Mutations in an antibody Fv modelled against a Solirubrobacter winged helix protein

The starting design is an antibody Fv, made of a VH and a VL domain, for which modelling finds no reliable placement on the target, a winged helix DNA-binding protein from Solirubrobacter. All structures and changes in binding described here come from calculation, not experiment.

Target sequence: MAIEAILRAGRAAIDELHRRLAERGHPDVRPAHGYAFQAIGADGTTASALGERLNVTKQAAGQMVDELTRLGYVTREPDPADGRRRLVQLTPRGVDCLRASADVFEEIVAEWRARGDDVDAAVAALTGLTDLYGGALRPIW

Starting design: VH: EVQLQQSGPELVKPGASVKISCKASGYISTFDSSHWVKQSHGKSLEWVGYTRSFFLGKGYNQKFKSKATLTLDNSSRTAYMELRSLTSEDSAVYYCVRQSGFFWLFGKLYWGQGTTLTVSS VL: DIKMTQSPSSMYASLGERVTITCKASQGISQAFSWFQQKPGKSPKTLIYRDDDLMDGVPSRFSGSGSGQDYSLTISSLEYEDMGIYYCLQASRYPLTFGAGTKLELK

Folding the sequences together gives this model.
Amino acid sequence: MAIEAILRAGRAAIDELHRRLAERGHPDVRPAHGYAFQAIGADGTTASALGERLNVTKQAAGQMVDELTRLGYVTREPDPADGRRRLVQLTPRGVDCLRASADVFEEIVAEWRARGDDVDAAVAALTGLTDLYGGALRPIW
Amino acid sequence: EVQLQQSGPELVKPGASVKISCKASGYISTFDSSHWVKQSHGKSLEWVGYTRSFFLGKGYNQKFKSKATLTLDNSSRTAYMELRSLTSEDSAVYYCVRQSGFFWLFGKLYWGQGTTLTVSS
Amino acid sequence: DIKMTQSPSSMYASLGERVTITCKASQGISQAFSWFQQKPGKSPKTLIYRDDDLMDGVPSRFSGSGSGQDYSLTISSLEYEDMGIYYCLQASRYPLTFGAGTKLELK
């Protein structure tokens, strides 16, 4: 069934990403952490805004930030524009994890192409499905 | 590969407003950023700001905060920059730049062809 | 704002020569550094992204190197088509900032 194939392929890619991240010095990163890093971005964000973006409570977002701080992936710093706020920002280790993730996904796609599969046609078909119903990418892991 | 098509050159009078468009082809990730860059007569480039679909992100260079309004229409894959209260100092070539890829911070950078704006009385 | 200081501002080089252009950031940059080329009357073309990764279609004679505050673009063997202005760009922090450019001309 086409829907099962889509879901299994997505899960397999994410599982393989984390397996390779572990080999590259990021063994404690979970899929939710990767999405959090992207939501924090170059500017940083408050824990509250992070919670909204991840669709979790402010308390749960705070706990994730505490965990990521302990692991060395983020810091909390006073906002230069508003000293009453604390910005969650990526550390060099957090940036490195995103770089490694990008490299791993490029490798996975290259391996897929090397099988002889028409990856561009697959992407076009999946884009058509997304266009039919709309929506933005959200964590499914 | 992302290709960007900007709207054509504009000749406008001082005090007017102009809206420049930038349409992207190809797959557009939620994490892609649309940036705008001003280049005046071979001078160094200046970043105007960005828009992004992810969490409706946008930001401005402080220099352009009162001059530019950036918007993004995801359904048409088109980014817009409106420049208001135009003066001769706004005459320049304006580029859109798509930072493309699932990991926006490290995404590939694709440049539009440029839109020449001439503000003349 | 992160200031990007590019050197030299211009240079002449011969076909086949190895060319190196440098860019220094006023503070450390991690993995969000790019090089692009602009020919007269043309739009810019990105050569290097993520510090040292080549864009698709860019000849392998181009390479990027560096980390932290110090970055270089190298053309291993200059070709006629490589004439133009080269710029560096950092995207580590907003506002994005650019070097002033290096004009490369044939000797």

Residues are numbered sequentially along each chain. Each mutant is compared with the best design so far, called the parent sequence.

1. VH Gly57→Gln adds a side chain in CDR-H2, where the uncertain starting placement allows no contacts to be assigned. Computed binding goes up, and the mutant becomes the parent sequence. Gln57 only grazes target Ala39 and Arg53, so replacing a flexible glycine may matter more by steadying the loop than by adding contact.

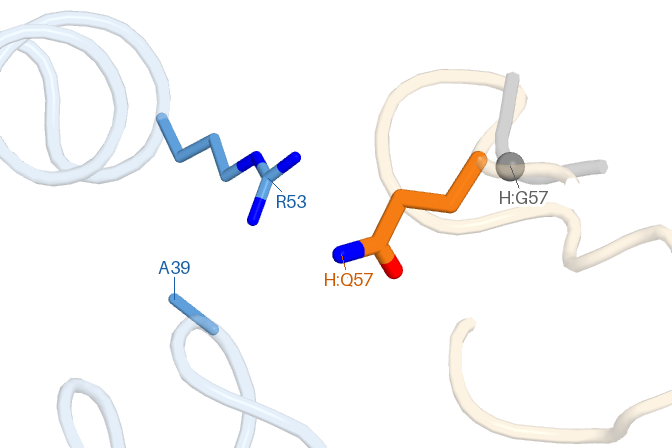
VH Gly57→Gln near target Ala39 and Arg53, with the old residue gray, the new one orange and target residues blue. Throughout, dashed lines are the polar contacts of just the one model drawn; some don't hold up in repeat predictions, and the text doesn't count them.

2. VH Leu105→Ser + VL Ser92→Met alters both CDR3 loops, at residues that lightly brush target Val95 and Ala42, respectively. The mutant ranks about level with the parent sequence and is set aside. Ser105 makes no lasting contact, and Met92 still only skims Ala42. Hydrogen bonds appear elsewhere while VH Phe103 leaves target Ala102, so gains and losses may cancel.

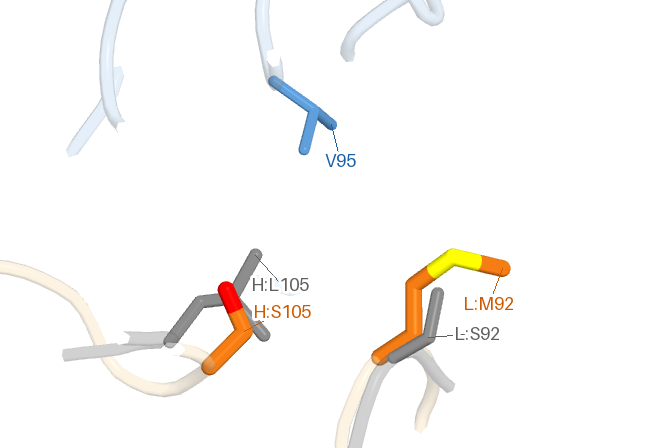
VH Leu105→Ser + VL Ser92→Met, with target Val95.

3. VH Tyr27→Asn removes a CDR-H1 ring that rests against target Val123. Predicted binding hardly moves, and Tyr27 stays. Asn27 has no stable partner, and the VL salt bridges to target Arg99 and Asp103 disappear, but CDR-H2 gains contacts with target Ala39, Asp43 and Leu54. The Val123 contact seems dispensable.

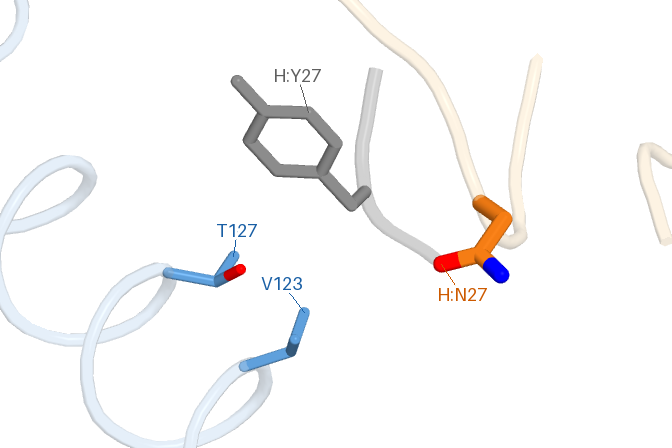
VH Tyr27→Asn, with target Val123 and Thr127.

4. VH Gln57→Leu revisits the CDR-H2 residue at the fringe of target Ala39 and Arg53. No real change in affinity is expected, so glutamine remains. Leu57 lies against Arg53, while VH Arg52 loses its hydrogen bonds to target Gln38. That polar and nonpolar side chains fare alike fits a benefit from simply replacing glycine.

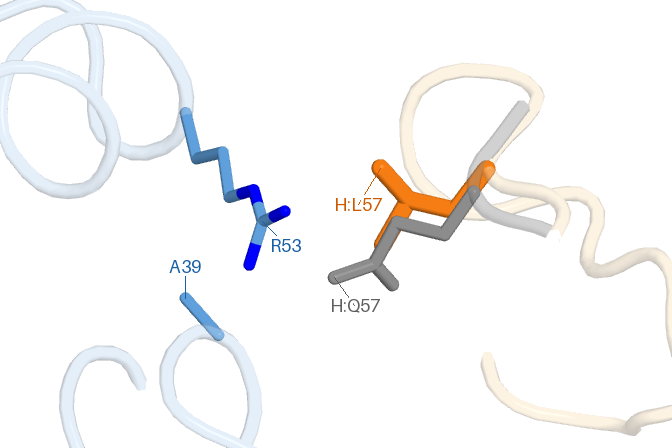
VH Gln57→Leu, with target Ala39 and Arg53.

5. VH Trp104→Arg replaces a CDR-H3 residue that hydrogen-bonds to target Gln38 and covers Gly41 and Ala42 in the adjoining loop. The mutation is expected to hurt binding and is rejected. The Fv no longer has a dependable placement, perhaps because a flexible, charged side chain is a poor cover for this largely nonpolar patch.

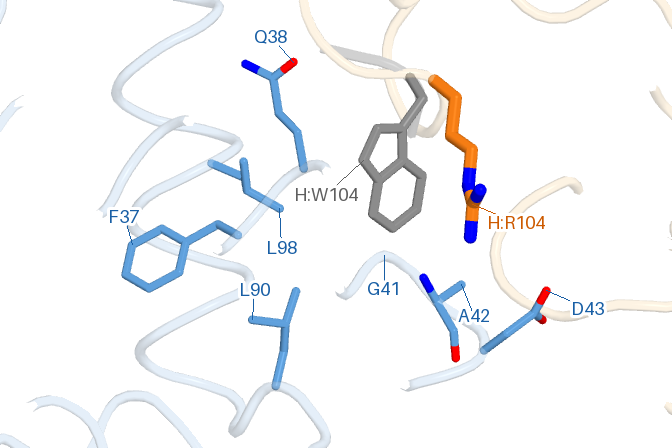
VH Trp104→Arg, with target Phe37, Gln38, Gly41, Ala42 and Leu98.

6. VH Phe55→Ile exchanges a CDR-H2 ring lying against target Arg53 for a branched aliphatic group. The two designs rank alike, and the parent sequence stands. Ile55 meets the same arginine, suggesting that nonpolar contact suffices here without an aromatic ring.

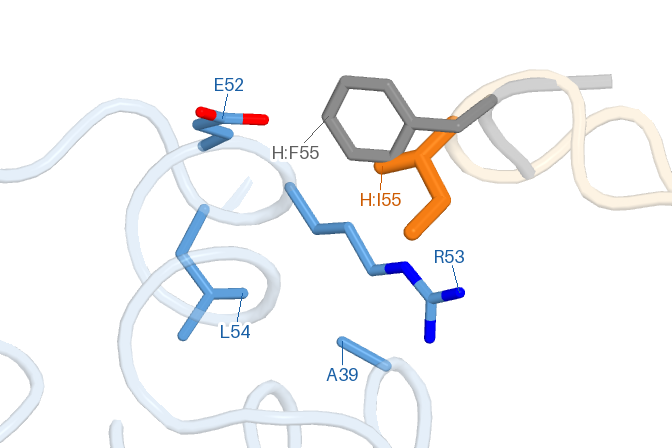
VH Phe55→Ile, with target Ala39, Glu52, Arg53 and Leu54.

7. VH Tyr50→Asn shortens a CDR-H2 residue that has no persistent target contact in the parent sequence. Computed binding is essentially unchanged, and tyrosine is retained. Asn50 also finds no partner, and VH Arg52 gives up a hydrogen bond to target Gln38 at no evident cost.

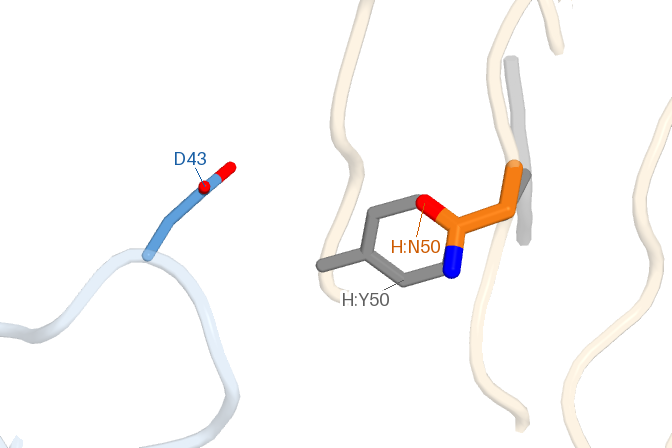
VH Tyr50→Asn, with target Asp43.

8. VL Ser30→Tyr + VL Arg93→Lys changes a CDR-L1 serine touching target Val95 and a CDR-L3 arginine with no regular partner. This mutant ranks higher, and both mutations are carried forward. Tyr30 spans target Pro92 and Val95, Lys93 remains unengaged, and VL Asp53 loses its salt bridge to target Arg99. Wider coverage of a nonpolar helix surface is a plausible cause, although neither mutation is tested alone.

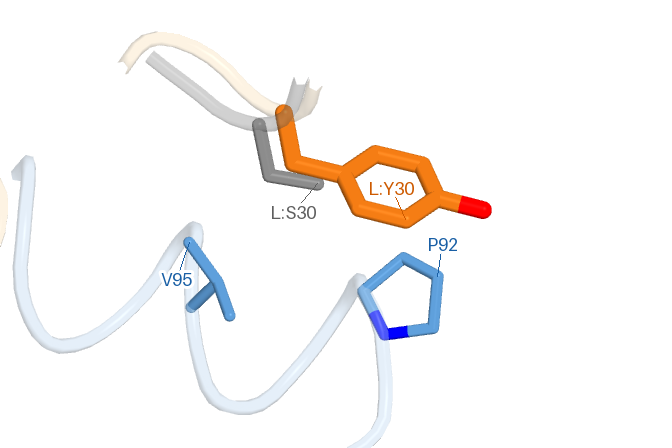
VL Ser30→Tyr, with target Pro92 and Val95.

9. VL Tyr94→Arg puts a positive charge in CDR-L3, where the tyrosine sits against target Ala42 and Asp43. The predicted effect is negligible, and the mutation is not adopted. Arg94 forms a salt bridge with Asp43, which probably just repays the lost ring contacts.

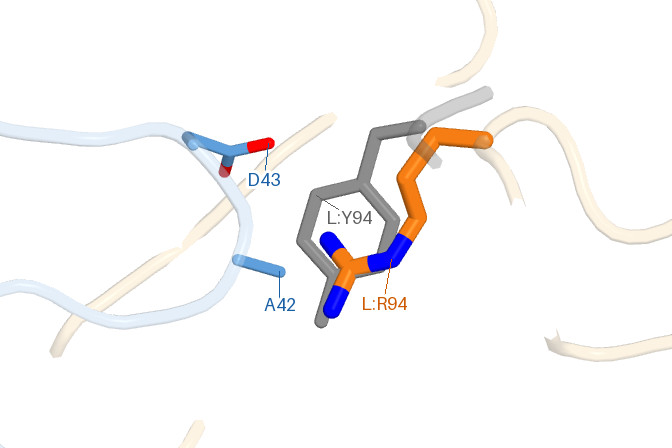
VL Tyr94→Arg, with target Ala42 and Asp43.

10. VL Ser92→Phe enlarges a CDR-L3 residue that now makes no consistent contact. It is expected to enhance affinity and joins the parent sequence. Phe92 reaches target Val95, which the methionine of mutant 2 did not, and probably buries more of that hydrophobic side chain. VL Tyr49 and Arg50 also gain contacts with target Glu106 and Ala102, respectively, while VL Gln31 leaves target Arg99.

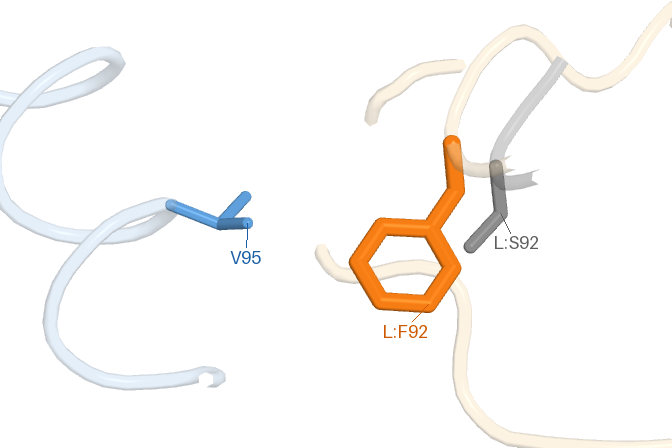
VL Ser92→Phe, with target Val95.

11. VH Phe103→Val shrinks the CDR-H3 residue seated against target Leu98, Ser101, Ala102 and Phe105, along one helix. Computed binding rises, and valine is kept. Val103 reaches the same residues, and the backbone of VH Trp104 gains a hydrogen bond to target Gln38, although VH Arg52 and Phe54 lose contacts there. A compact side chain may let the loop settle more favorably.

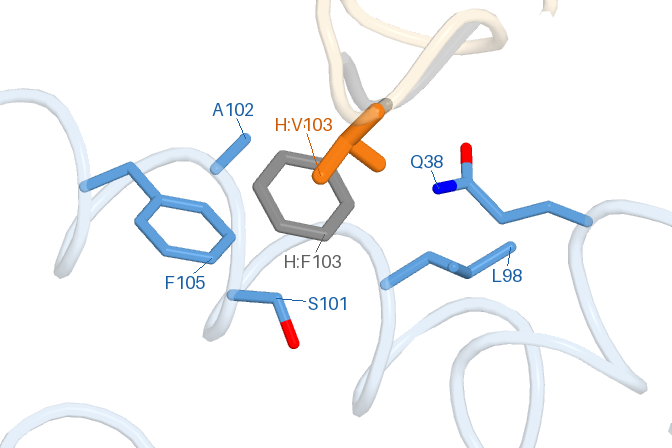
VH Phe103→Val, with target Gln38, Leu98, Ser101, Ala102 and Phe105.

12. VH Val103→Leu lengthens the side chain on that same patch, from target Leu98 to Phe105, by one carbon. The mutant ranks far lower and is discarded. Leu103 keeps Ser101 and Ala102 but loses Leu98 and Phe105. The backbone bond from VH Trp104 to target Gln38 also goes, as does the contact of VH Phe102 with target Leu137. Since the larger phenylalanine reaches the whole patch, leucine's shape is a likelier problem than its size.

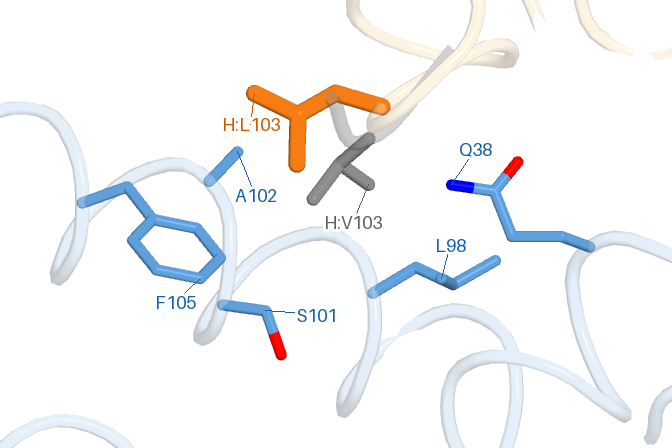
VH Val103→Leu, with target Gln38, Leu98, Ser101, Ala102 and Phe105.

13. VL Asp53→Arg reverses the charge of a CDR-L2 residue lying close to the likewise negative target Glu106. The mutation is expected to help binding and enters the parent sequence. Arg53 forms salt bridges with target Asp103 and Glu106, so the gain most likely comes from turning repulsion into attraction.

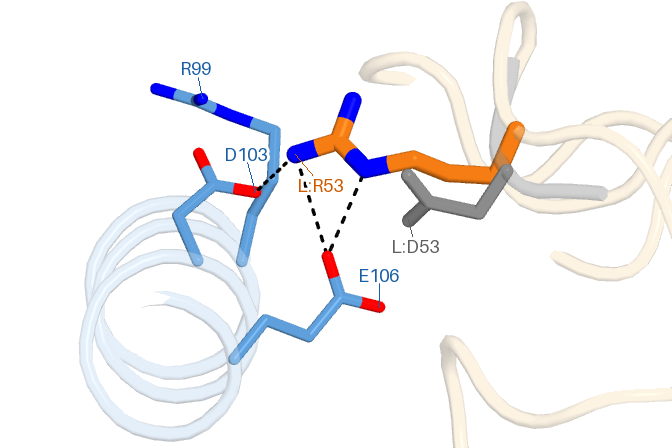
VL Asp53→Arg, with target Arg99, Asp103 and Glu106.

14. VH Arg52→Leu + VH Phe106→Leu replaces a CDR-H2 arginine hydrogen-bonded to the backbone of target Gln38 and a CDR-H3 ring resting on target Val95, Leu98 and Arg99. Computed binding goes down sharply, and neither mutation is kept. Leu52 has no lasting contact, and Leu106 retains only Leu98 and Arg99. VH Leu105 also leaves Val95, and VH Tyr50 loses the hold it has by now acquired on target Asp43. Lost hydrogen bonding and poorer coverage of Val95 could both contribute, and their shares cannot be separated.

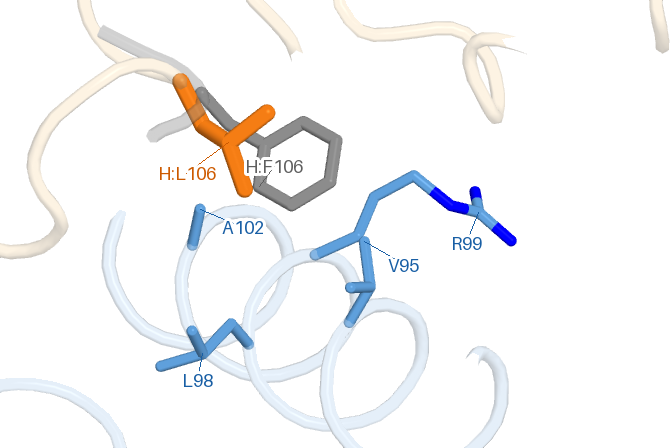
VH Phe106→Leu, with target Val95, Leu98, Arg99 and Ala102.

15. VH Phe102→Pro alters a CDR-H3 residue that touches target Phe105 and Leu137 and bonds through its backbone to target Gln38. The ranking is much the same, so phenylalanine stays. Pro102 gives up Leu137 but preserves the Phe105 contact and the hydrogen bond, which may be the more important interactions.

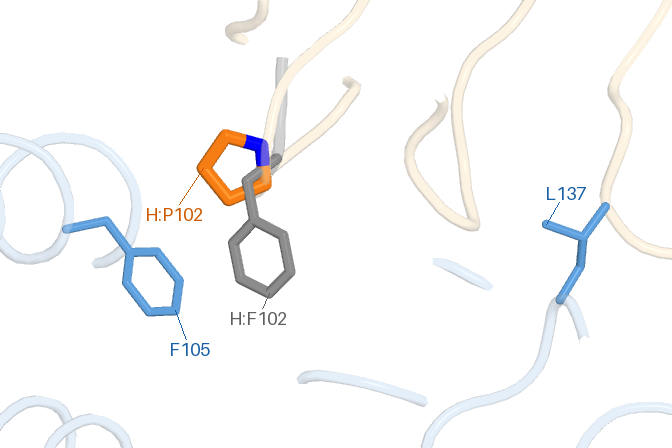
VH Phe102→Pro, with target Phe105 and Leu137.

16. VH Trp104→Ile removes the CDR-H3 ring covering target Gln38, Gly41 and Ala42, at a position whose backbone bonds to Gln38. Affinity is predicted to hold steady, and the parent sequence is unchanged. Ile104 keeps that bond and trades Ala42 for target Leu98, while VH Arg52 loses its bond to the Gln38 backbone. Together with the arginine result in an earlier parent, this suggests that hydrophobic character matters more than the ring itself.

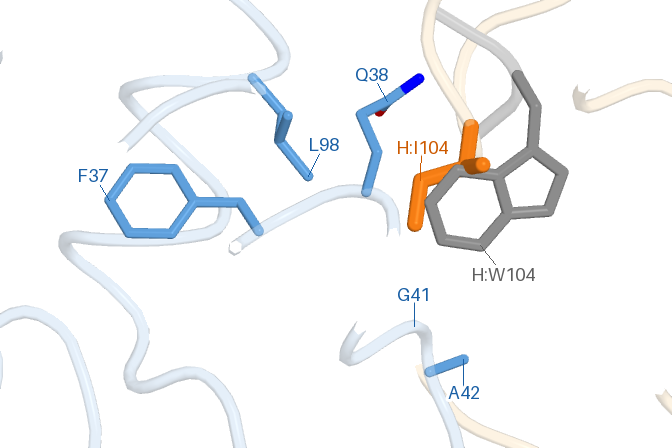
VH Trp104→Ile, with target Phe37, Gln38, Gly41, Ala42 and Leu98.

The best design overall is mutant 13, carrying VH Gly57→Gln + Phe103→Val and VL Ser30→Tyr + Asp53→Arg + Ser92→Phe + Arg93→Lys. It ranks far higher than the starting design, and its interface is modelled with confidence.

Final design: VH: EVQLQQSGPELVKPGASVKISCKASGYISTFDSSHWVKQSHGKSLEWVGYTRSFFLQKGYNQKFKSKATLTLDNSSRTAYMELRSLTSEDSAVYYCVRQSGFVWLFGKLYWGQGTTLTVSS VL: DIKMTQSPSSMYASLGERVTITCKASQGIYQAFSWFQQKPGKSPKTLIYRDDRLMDGVPSRFSGSGSGQDYSLTISSLEYEDMGIYYCLQAFKYPLTFGAGTKLELK

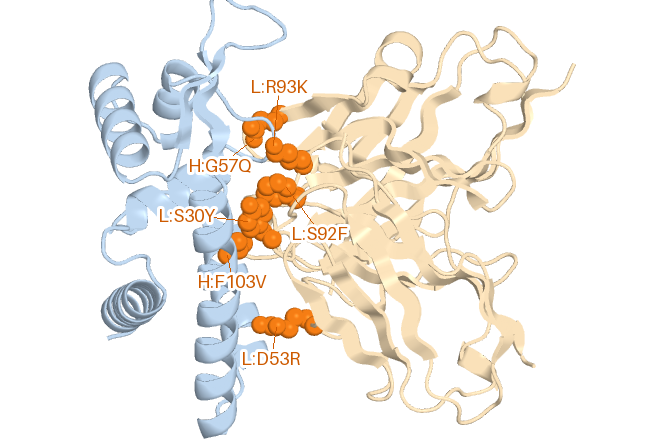
The final complex, with the target pale blue, the Fv pale orange and side chains that differ from the start as orange spheres.

The predictions favor a binder that covers the nonpolar helical surface from target Pro92 to Phe105. VH 103 is best served by compact valine, and aromatic rings at VL 92 and probably VL 30 and VH 106 suit the area around target Val95. The neighboring acidic residues, target Asp103 and Glu106, call for positive charge, supplied by VL Arg50 and Arg53.

At target Gln38, the favored design makes backbone hydrogen bonds from VH 102 and 104 and places a hydrophobic side chain, tryptophan or isoleucine, at VH 104. VH 57 does better with glutamine or leucine than with glycine, while VH 27, 50, 55 and 102 and VL 94 tolerate the substitutions tried. The predictions argue against leucine at VH 103, arginine at VH 104, a negative charge at VL 53, and replacing VH Arg52 and Phe106 together with leucine.